# Tuning a nanobody against a charged flavodoxin surface

Charged side chains are content in water, so a binder that covers them has to replace the interactions it takes away. The site studied here, on a flavodoxin from the Terrabacteria group, posed that problem across loops and helices where lysines and acidic residues lay among small nonpolar patches.

Target sequence: MNAIIVHSLSKHKRSLTIAKAFEGDVFEIKPAKTPPKWYPFQLLLYGFLTVSNKEVAYQPLDIDFKKYDHIILISPVWAGRVNAFMRTFLKEHVFHDKNVTIIGSCDGGYKHYFESFKGLIDGCNTIVDKQIYVKGVKQ

Starting nanobody sequence: QVQLVESGGGLVQAGGSLRLSCAASGFIVSDKAMYWYRQAPGKEREWVAAIFRNDGTTEYADSVKGRFTISRDNAKNTVYLQMNSLKPEDTAVYYCYVVDNLDYWGQGTQVTVSA

Here is the predicted structure of the unmutated complex.
């Protein structure tokens, strides 16, 4: 059974749209603090938190990893890497012996996205797939 | 095993102050992000404050920023919430929260702010 762990703050909800293509239980990483309403400032803030390696508060998720054999991680690419929300989530949730699919959504740059998951997913898991969507189109 | 025990709640008049304590066991508080949440009667539980691991960076909900301060004492393995300039709207059960693979909540401590 699939656990789909998704973060999406974009106005168009691209990561959530990608999540709908998968069967399973969806767990959305939502900010605990209300995001800035002006979208360009929201992008600058979350880009800064990502590049400065800061942790972020997100709303509690009640995930029992024992129920799932496949973990699907879907999030926007910020500054070419894993964003602060997905990064904080993975530092707090250690799962073992799972198949893992990593999916990124971006408008262009994703050069270090998959590499930036190094050390965030325990070595007893298997990365079975890596997918990237550029402007909503799977590559 | 992870355990969180809150204390320091009570009845206070508007404009007053309280300090809540969250005694943690089963993990080291500086190794985890630690959170305060609150739940007013008939409302959903809402985030109040966080203190992050290592550098001790803090974040606050807009409704409490400037009035509340989250801190920790690593020697006592305890997290605090200093609440100043309390308002009746701050009346709630306050919960300490941590993620250590699973979500862990304390039992809560009541804060009542009278007009």
């Amino acid at each position: 059974m699939n656990a789909i762990i998704v973060h999406s703050l974009s106005k168009h909800k691209r990561s959530l749209t990608i999540a709908k293509a998968f069967e399973g239980d969806v767990f959305e990483i939502k900010p605990a603090k209300t995001p800035p309403k002006w979208y360009p400032f929201q992008l600058l803030l979350y880009g800064f938190l990502t590049v400065s390696n800061k942790e972020v508060a997100y709303q509690p998720l009640d995930i029992d990893f024992k129920k799932y054999d496949h973990i699907i991680l879907i999030s926007p690419v910020w500054a070419g890497r894993v964003n602060a929300f997905m990064r904080t989530f993975l530092k707090e949730h250690v799962f073992h012996d799972k198949n893992v699919t990593i999916i990124g959504s971006c408008d262009g740059g994703y050069k270090h996205y998959f590499e930036s998951f190094k050390g965030l997913i325990d070595g007893c898991n298997t990365i079975v797939d890596k997918q990237i969507y550029v402007k909503g189109v799977k590559q | 095993q992870v355990q969180l025990v809150e204390s320091g709640g009570g009845l206070v008049q508007a404009g007053g102050s309280l300090r809540l304590s969250c005694a943690a066991s089963g993990f080291i508080v500086s190794d985890k992000a630690m959170y305060w949440y609150r739940q007013a009667p008939g409302k959903e539980r809402e985030w109040v404050a966080a203190i992050f691991r290592n550098d001790g960076t803090t974040e606050y909900a807009d409704s409490v920023k400037g009035r509340f301060t989250i801190s920790r004492d690593n020697a006592k393995n305890t997290v605090y919430l200093q609440m100043n300039s309390l308002k009746p709207e701050d009346t709630a059960v306050y919960y300490c929260y941590v993620v250590d693979n699973l979500d862990y909540w304390g039992q809560g401590t009541q804060v009542t702010v009278s007009a």

Residues are numbered sequentially along each chain, not by an antibody scheme. All structures and binding changes were computed, and none was checked by measurement. Each step changed the reference, meaning the best design up to that point, and was compared with it.

## Step 1: L to Y at position 102

In the binder's CDR3, L102 only grazed target I63. With tyrosine introduced, the complex was predicted to be tighter, and this variant became the reference.

Y102 brushed target I63, D64 and K66. A larger ring with a polar tip may suit this mixed surface, though such light contacts offered only a partial explanation.

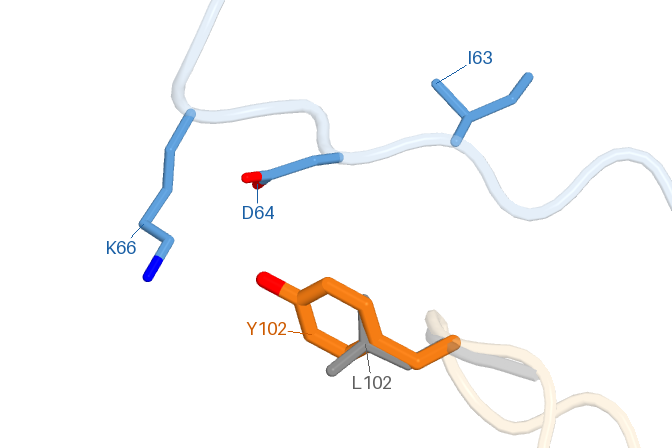
L to Y at position 102 near target I63, D64 and K66, with the old side chain gray, the new one orange and target residues blue. These views use one predicted model apiece and draw its polar contacts as dashes; the text follows the consensus of the predictions, so the two can differ.

## Step 2: N to T at position 101

N101, also in CDR3, hydrogen-bonded backbone to backbone with target E92 and bonded to the backbone of target V94. Threonine moved predicted binding downward, and the change was dropped.

T101 lost those bonds and merely skimmed target I63 and F65. Binder Y102 gained a hydrogen bond to target K66, but binder R53 lost its packing on target E55 and its salt bridge to E92, and binder E59 parted from target K33. Losses both near and far probably outweighed the gain.

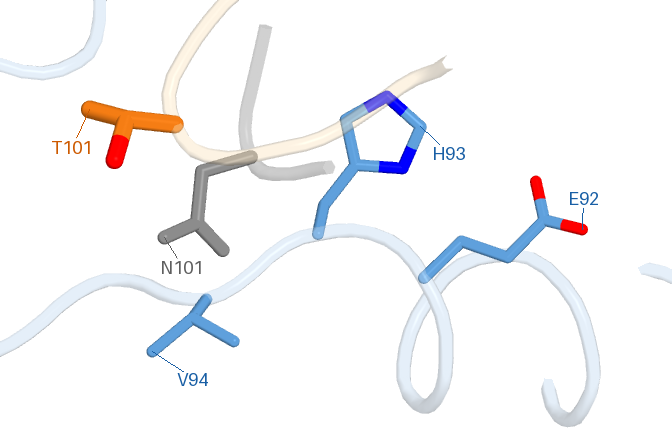
N to T at position 101, with target E92, H93 and V94.

## Step 3: Y to S at position 97

Y97, at the base of CDR3, rested on target P60. The serine variant's predicted affinity sank far below the reference, so tyrosine stayed.

No reliable bound arrangement emerged. Aromatic faces stack well on proline rings, and serine was probably too small to replace that surface.

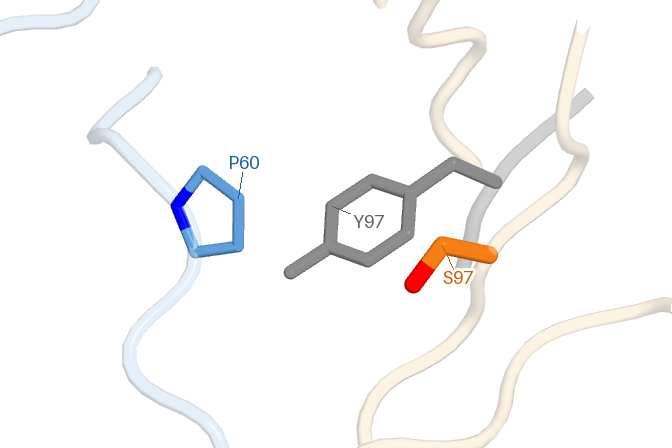
Y to S at position 97, with target P60.

## Step 4: Y to R at position 35

The CDR1 residue Y35 packed against target A57 and hydrogen-bonded to target E92. The arginine variant was predicted to bind worse and was set aside.

R35 formed a salt bridge with E92 but gave up A57. Binder R53 lost its own bridge to E92, while binder Y37 gained a hydrogen bond to the backbone of target Y58. The new charge pair apparently replaced an existing one at the cost of useful packing.

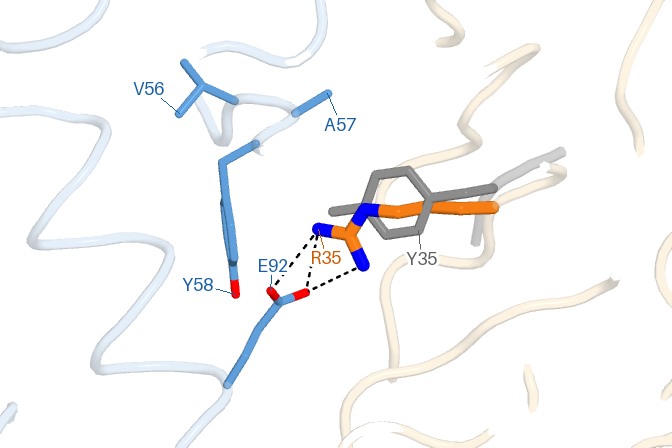
Y to R at position 35, with target V56, A57, Y58 and E92.

## Step 5: F to V at position 52

F52 in CDR2 lay across target E55, V56 and A57. With valine there, the modelled complex was far weaker, and the reference stood.

The variant could not be placed on the target with confidence. Valine kept the nonpolar character but likely lacked the reach and breadth to cover this loop.

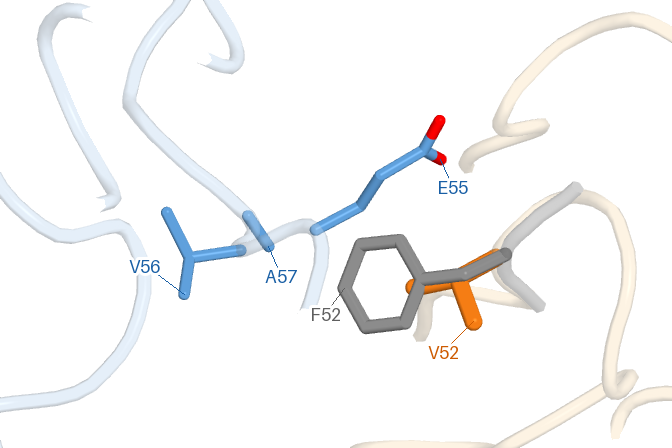
F to V at position 52, with target E55, V56 and A57.

## Step 6: V to T at position 99

V99 in CDR3 nestled against target E92 and H93. Threonine sent predicted binding steeply downward and was rejected.

T99 kept that packing and added a hydrogen bond to H93. Binder Y37 bonded to the backbone of target Y58, and binder Y102 packed on target D64. However, binder R53 lost its backbone bond and packing with target E55, along with its bridge to E92. Burying a hydroxyl in place of a methyl may have been costly, but the contacts did not fully explain so large a drop.

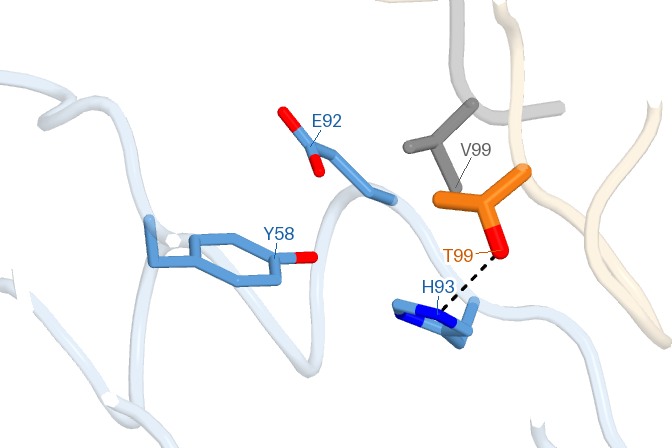
V to T at position 99, with target Y58, E92 and H93.

## Step 7: D to R at position 55

The binder's D55, in CDR2, formed a salt bridge with target K54. The arginine variant's computed affinity fell far below the reference, and aspartate was kept.

No trustworthy complex was found. The change removed a compact acid and put a long, positive side chain near a lysine, and either could have hurt.

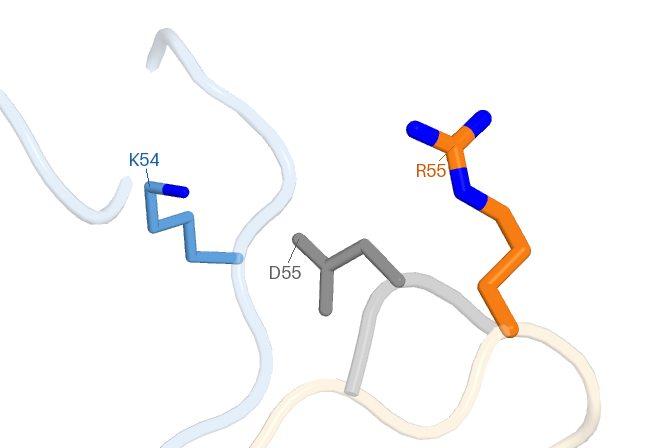
D to R at position 55, with target K54.

## Step 8: Y to P at position 97

The binder's Y97 still lay against target P60. The proline variant was predicted to bind far worse and was discarded.

Its placement was uncertain, as with serine. Both replacements removed the aromatic face, the likely common cause, and proline may also have distorted the strand leading into CDR3.

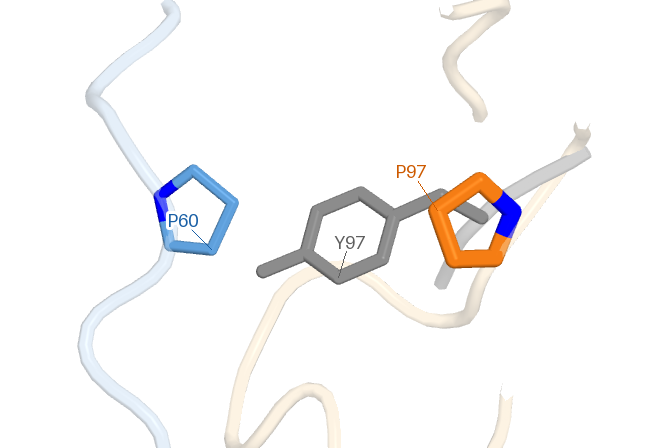
Y to P at position 97, with the variant laid onto the earlier design's pose beside target P60.

## Step 9: R to K at position 53

The binder's R53, in CDR2, packed on target E55, made a backbone hydrogen bond with it, and formed salt bridges to E55 and E92. With lysine introduced, the predicted complex was weaker, so arginine remained.

K53 preserved the backbone bond and packing but not the salt bridges. It may have paid the cost of confining a long, charged side chain without pairing the charge.

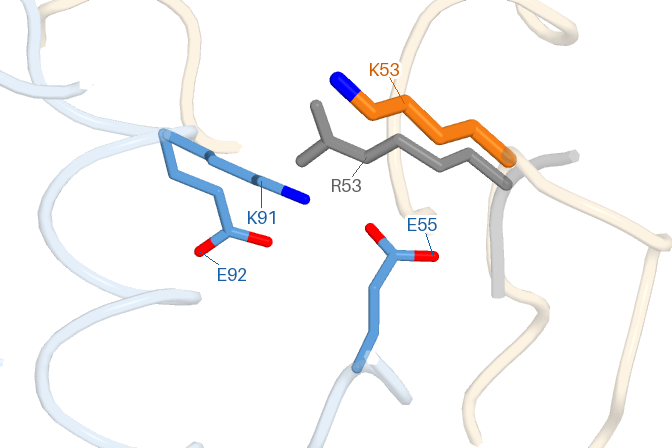
R to K at position 53, with target E55, K91 and E92.

## Step 10: F to P at position 52

Binder F52 covered the target stretch from E55 to A57. Proline drove predicted binding sharply downward and was not adopted.

No convincing bound structure resulted. Together with valine, this suggested a need for a broad ring, although proline could also have bent CDR2.

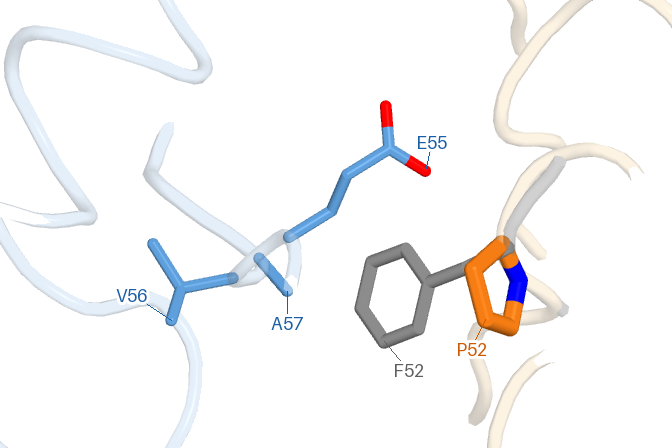
F to P at position 52, with the variant laid onto the earlier design's pose beside target E55, V56 and A57.

## Step 11: R to G at position 53

Glycine removed the binder side chain that bridged target E55 and E92. The variant's predicted affinity stayed about level with the reference, which was retained.

G53 kept the backbone bond to E55. Neighbouring binder N54 now packed on E55 and bonded to the backbone of target N53, while binder E59 lost its bridge to target K33. Arginine's salt bridges therefore looked replaceable. Unlike lysine, glycine left no unpaired charge and may have let the loop settle into compensating contacts.

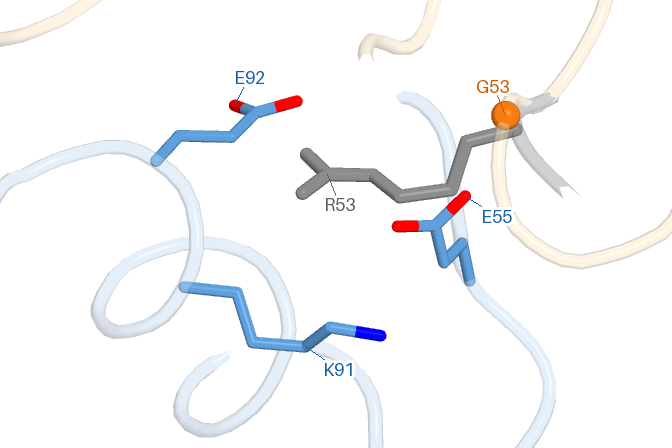
R to G at position 53, with target E55, K91 and E92.

## Step 12: A to N at position 33

The binder's A33, in CDR1, made only faint contact with target E92. The asparagine variant was predicted to bind better and became the reference, alongside the earlier Y102.

N33 hydrogen-bonded to target E55 and E92, while binder R53 gave up its backbone bond to E55 and its bridge to E92. A compact amide seemed well sized to satisfy these acids, which alanine's methyl could not do.

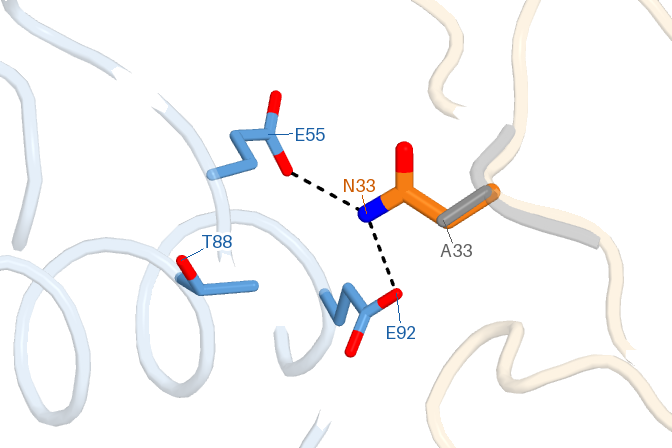
A to N at position 33, with target E55, T88 and E92.

## Step 13: D to Y at position 55

Binder D55 was the salt-bridge partner of target K54. With tyrosine in its place, the computed complex was much weaker, and the change was abandoned.

The model gave no dependable placement. Since a neutral residue fared badly too, repulsion alone could not account for both replacements. Loss of the acid, added bulk or a disturbed CDR2 turn could each fit.

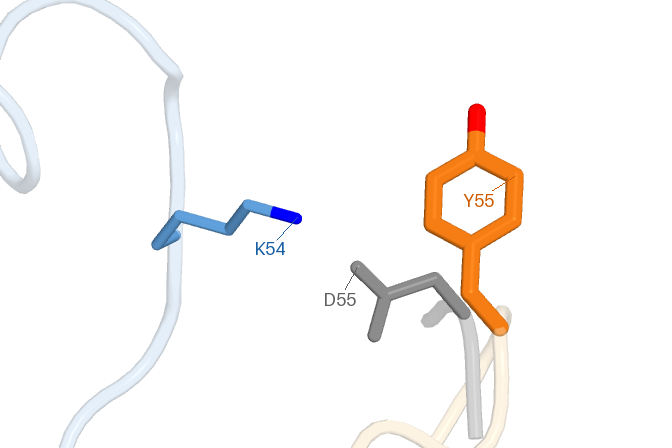
D to Y at position 55, with the variant laid onto the earlier design's pose beside target K54.

## Step 14: D to I at position 103

D103 in CDR3 hydrogen-bonded to the backbone of target L61. Isoleucine left predicted binding essentially unmoved and was not carried forward.

I103 packed against target D62 instead. Trading a polar bond for packing, while removing an acid from an acidic neighbourhood, apparently came out even.

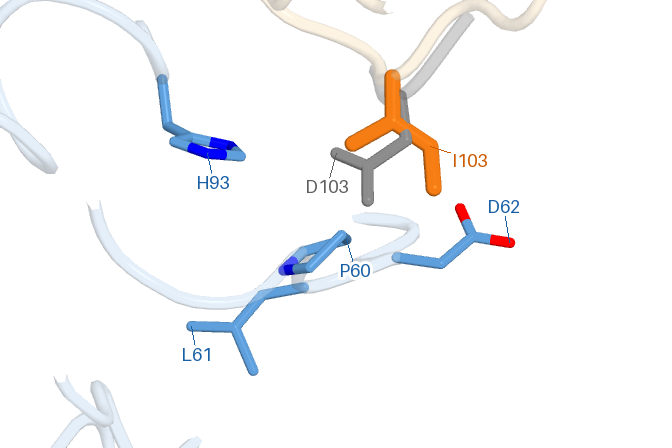
D to I at position 103, with target P60, L61, D62 and H93.

## Step 15: N to T at position 101

In the reference carrying N33, binder N101 bonded to the backbones of target E92 and V94 and packed on V94. The threonine variant's predicted affinity rose above the reference, and it took over that role.

This time T101 kept the backbone bonds and packed on target F65 rather than V94, although binder D103 lost its bond to target L61. Only position 33 distinguished this background from that of step 2. N33 may have steadied the complex so that threonine's methyl could reach F65 without sacrificing those bonds. A rejected change can thus deserve another test once its surroundings have changed.

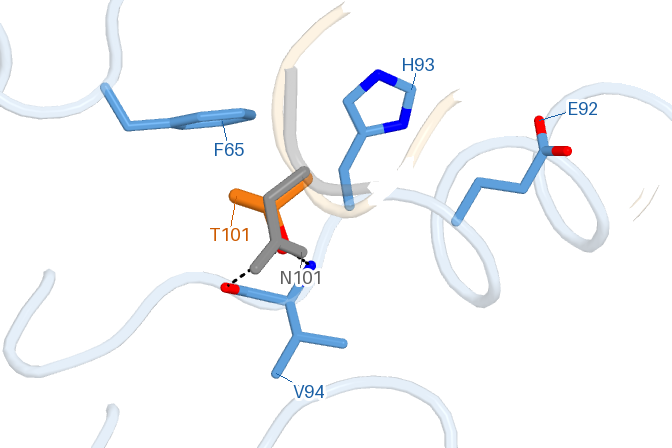
N to T at position 101, with target F65, E92, H93 and V94.

## Step 16: N to Y at position 33

Binder N33 hydrogen-bonded to target E55 and E92. The tyrosine variant was predicted to bind far worse, so asparagine stayed.

No credible complex was obtained. A space that accepted alanine and asparagine was probably too tight for an aromatic ring.

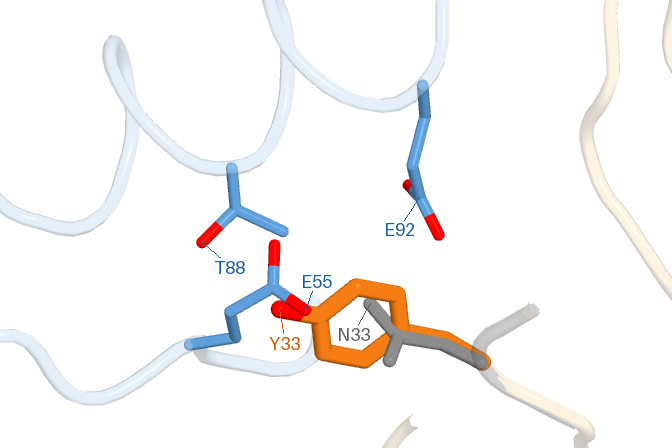
N to Y at position 33, with the variant laid onto the earlier design's pose beside target E55, T88 and E92.

## What this target wants from a binder

The best design came from step 15 and combined A to N at position 33, N to T at position 101 and L to Y at position 102. It was predicted to bind far better than the starting nanobody, with a confidently modelled interface.

Final sequence: QVQLVESGGGLVQAGGSLRLSCAASGFIVSDKNMYWYRQAPGKEREWVAAIFRNDGTTEYADSVKGRFTISRDNAKNTVYLQMNSLKPEDTAVYYCYVVDTYDYWGQGTQVTVSA

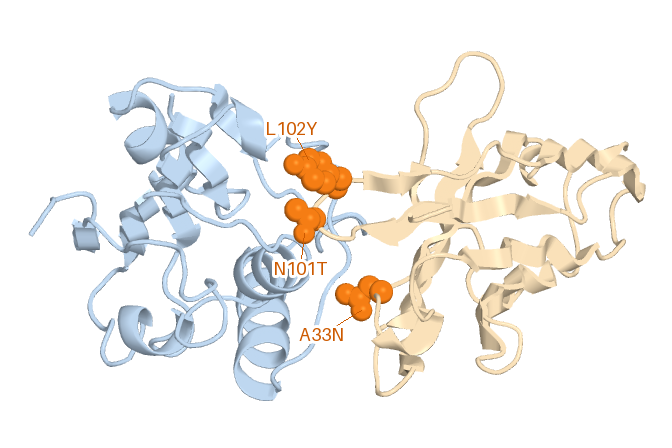
The whole final complex, with the target pale blue, the binder pale orange and side chains that differ from the start as orange spheres.

The predictions favored aromatic cover for the target's loop: binder F52 on target E55 and V56, Y35 on A57, and Y97 on P60. The binder's framework added Y37 and W105 against P60, and W47 against target A32, K33 and A57, though these positions were never varied.

Around target E92, they favored neutral hydrogen-bond partners, binder N33 and Y35, with nonpolar V99 alongside. With N33 present, threonine was preferred at binder position 101, holding the target backbone while reaching F65. Tyrosine at 102 and aspartate at 55 were also preferred, although neither stood out among the final contacts. Binder position 103 tolerated isoleucine, and 53 tolerated glycine but was less accepting of lysine.

The predictions argued against removing the aromatic rings at binder positions 35, 52 and 97, putting bulk at 33 or 55, and adding a hydroxyl at 99. A new salt bridge or hydrogen bond was not enough by itself: the favored designs added well-fitted contacts while keeping the aromatic packing in place.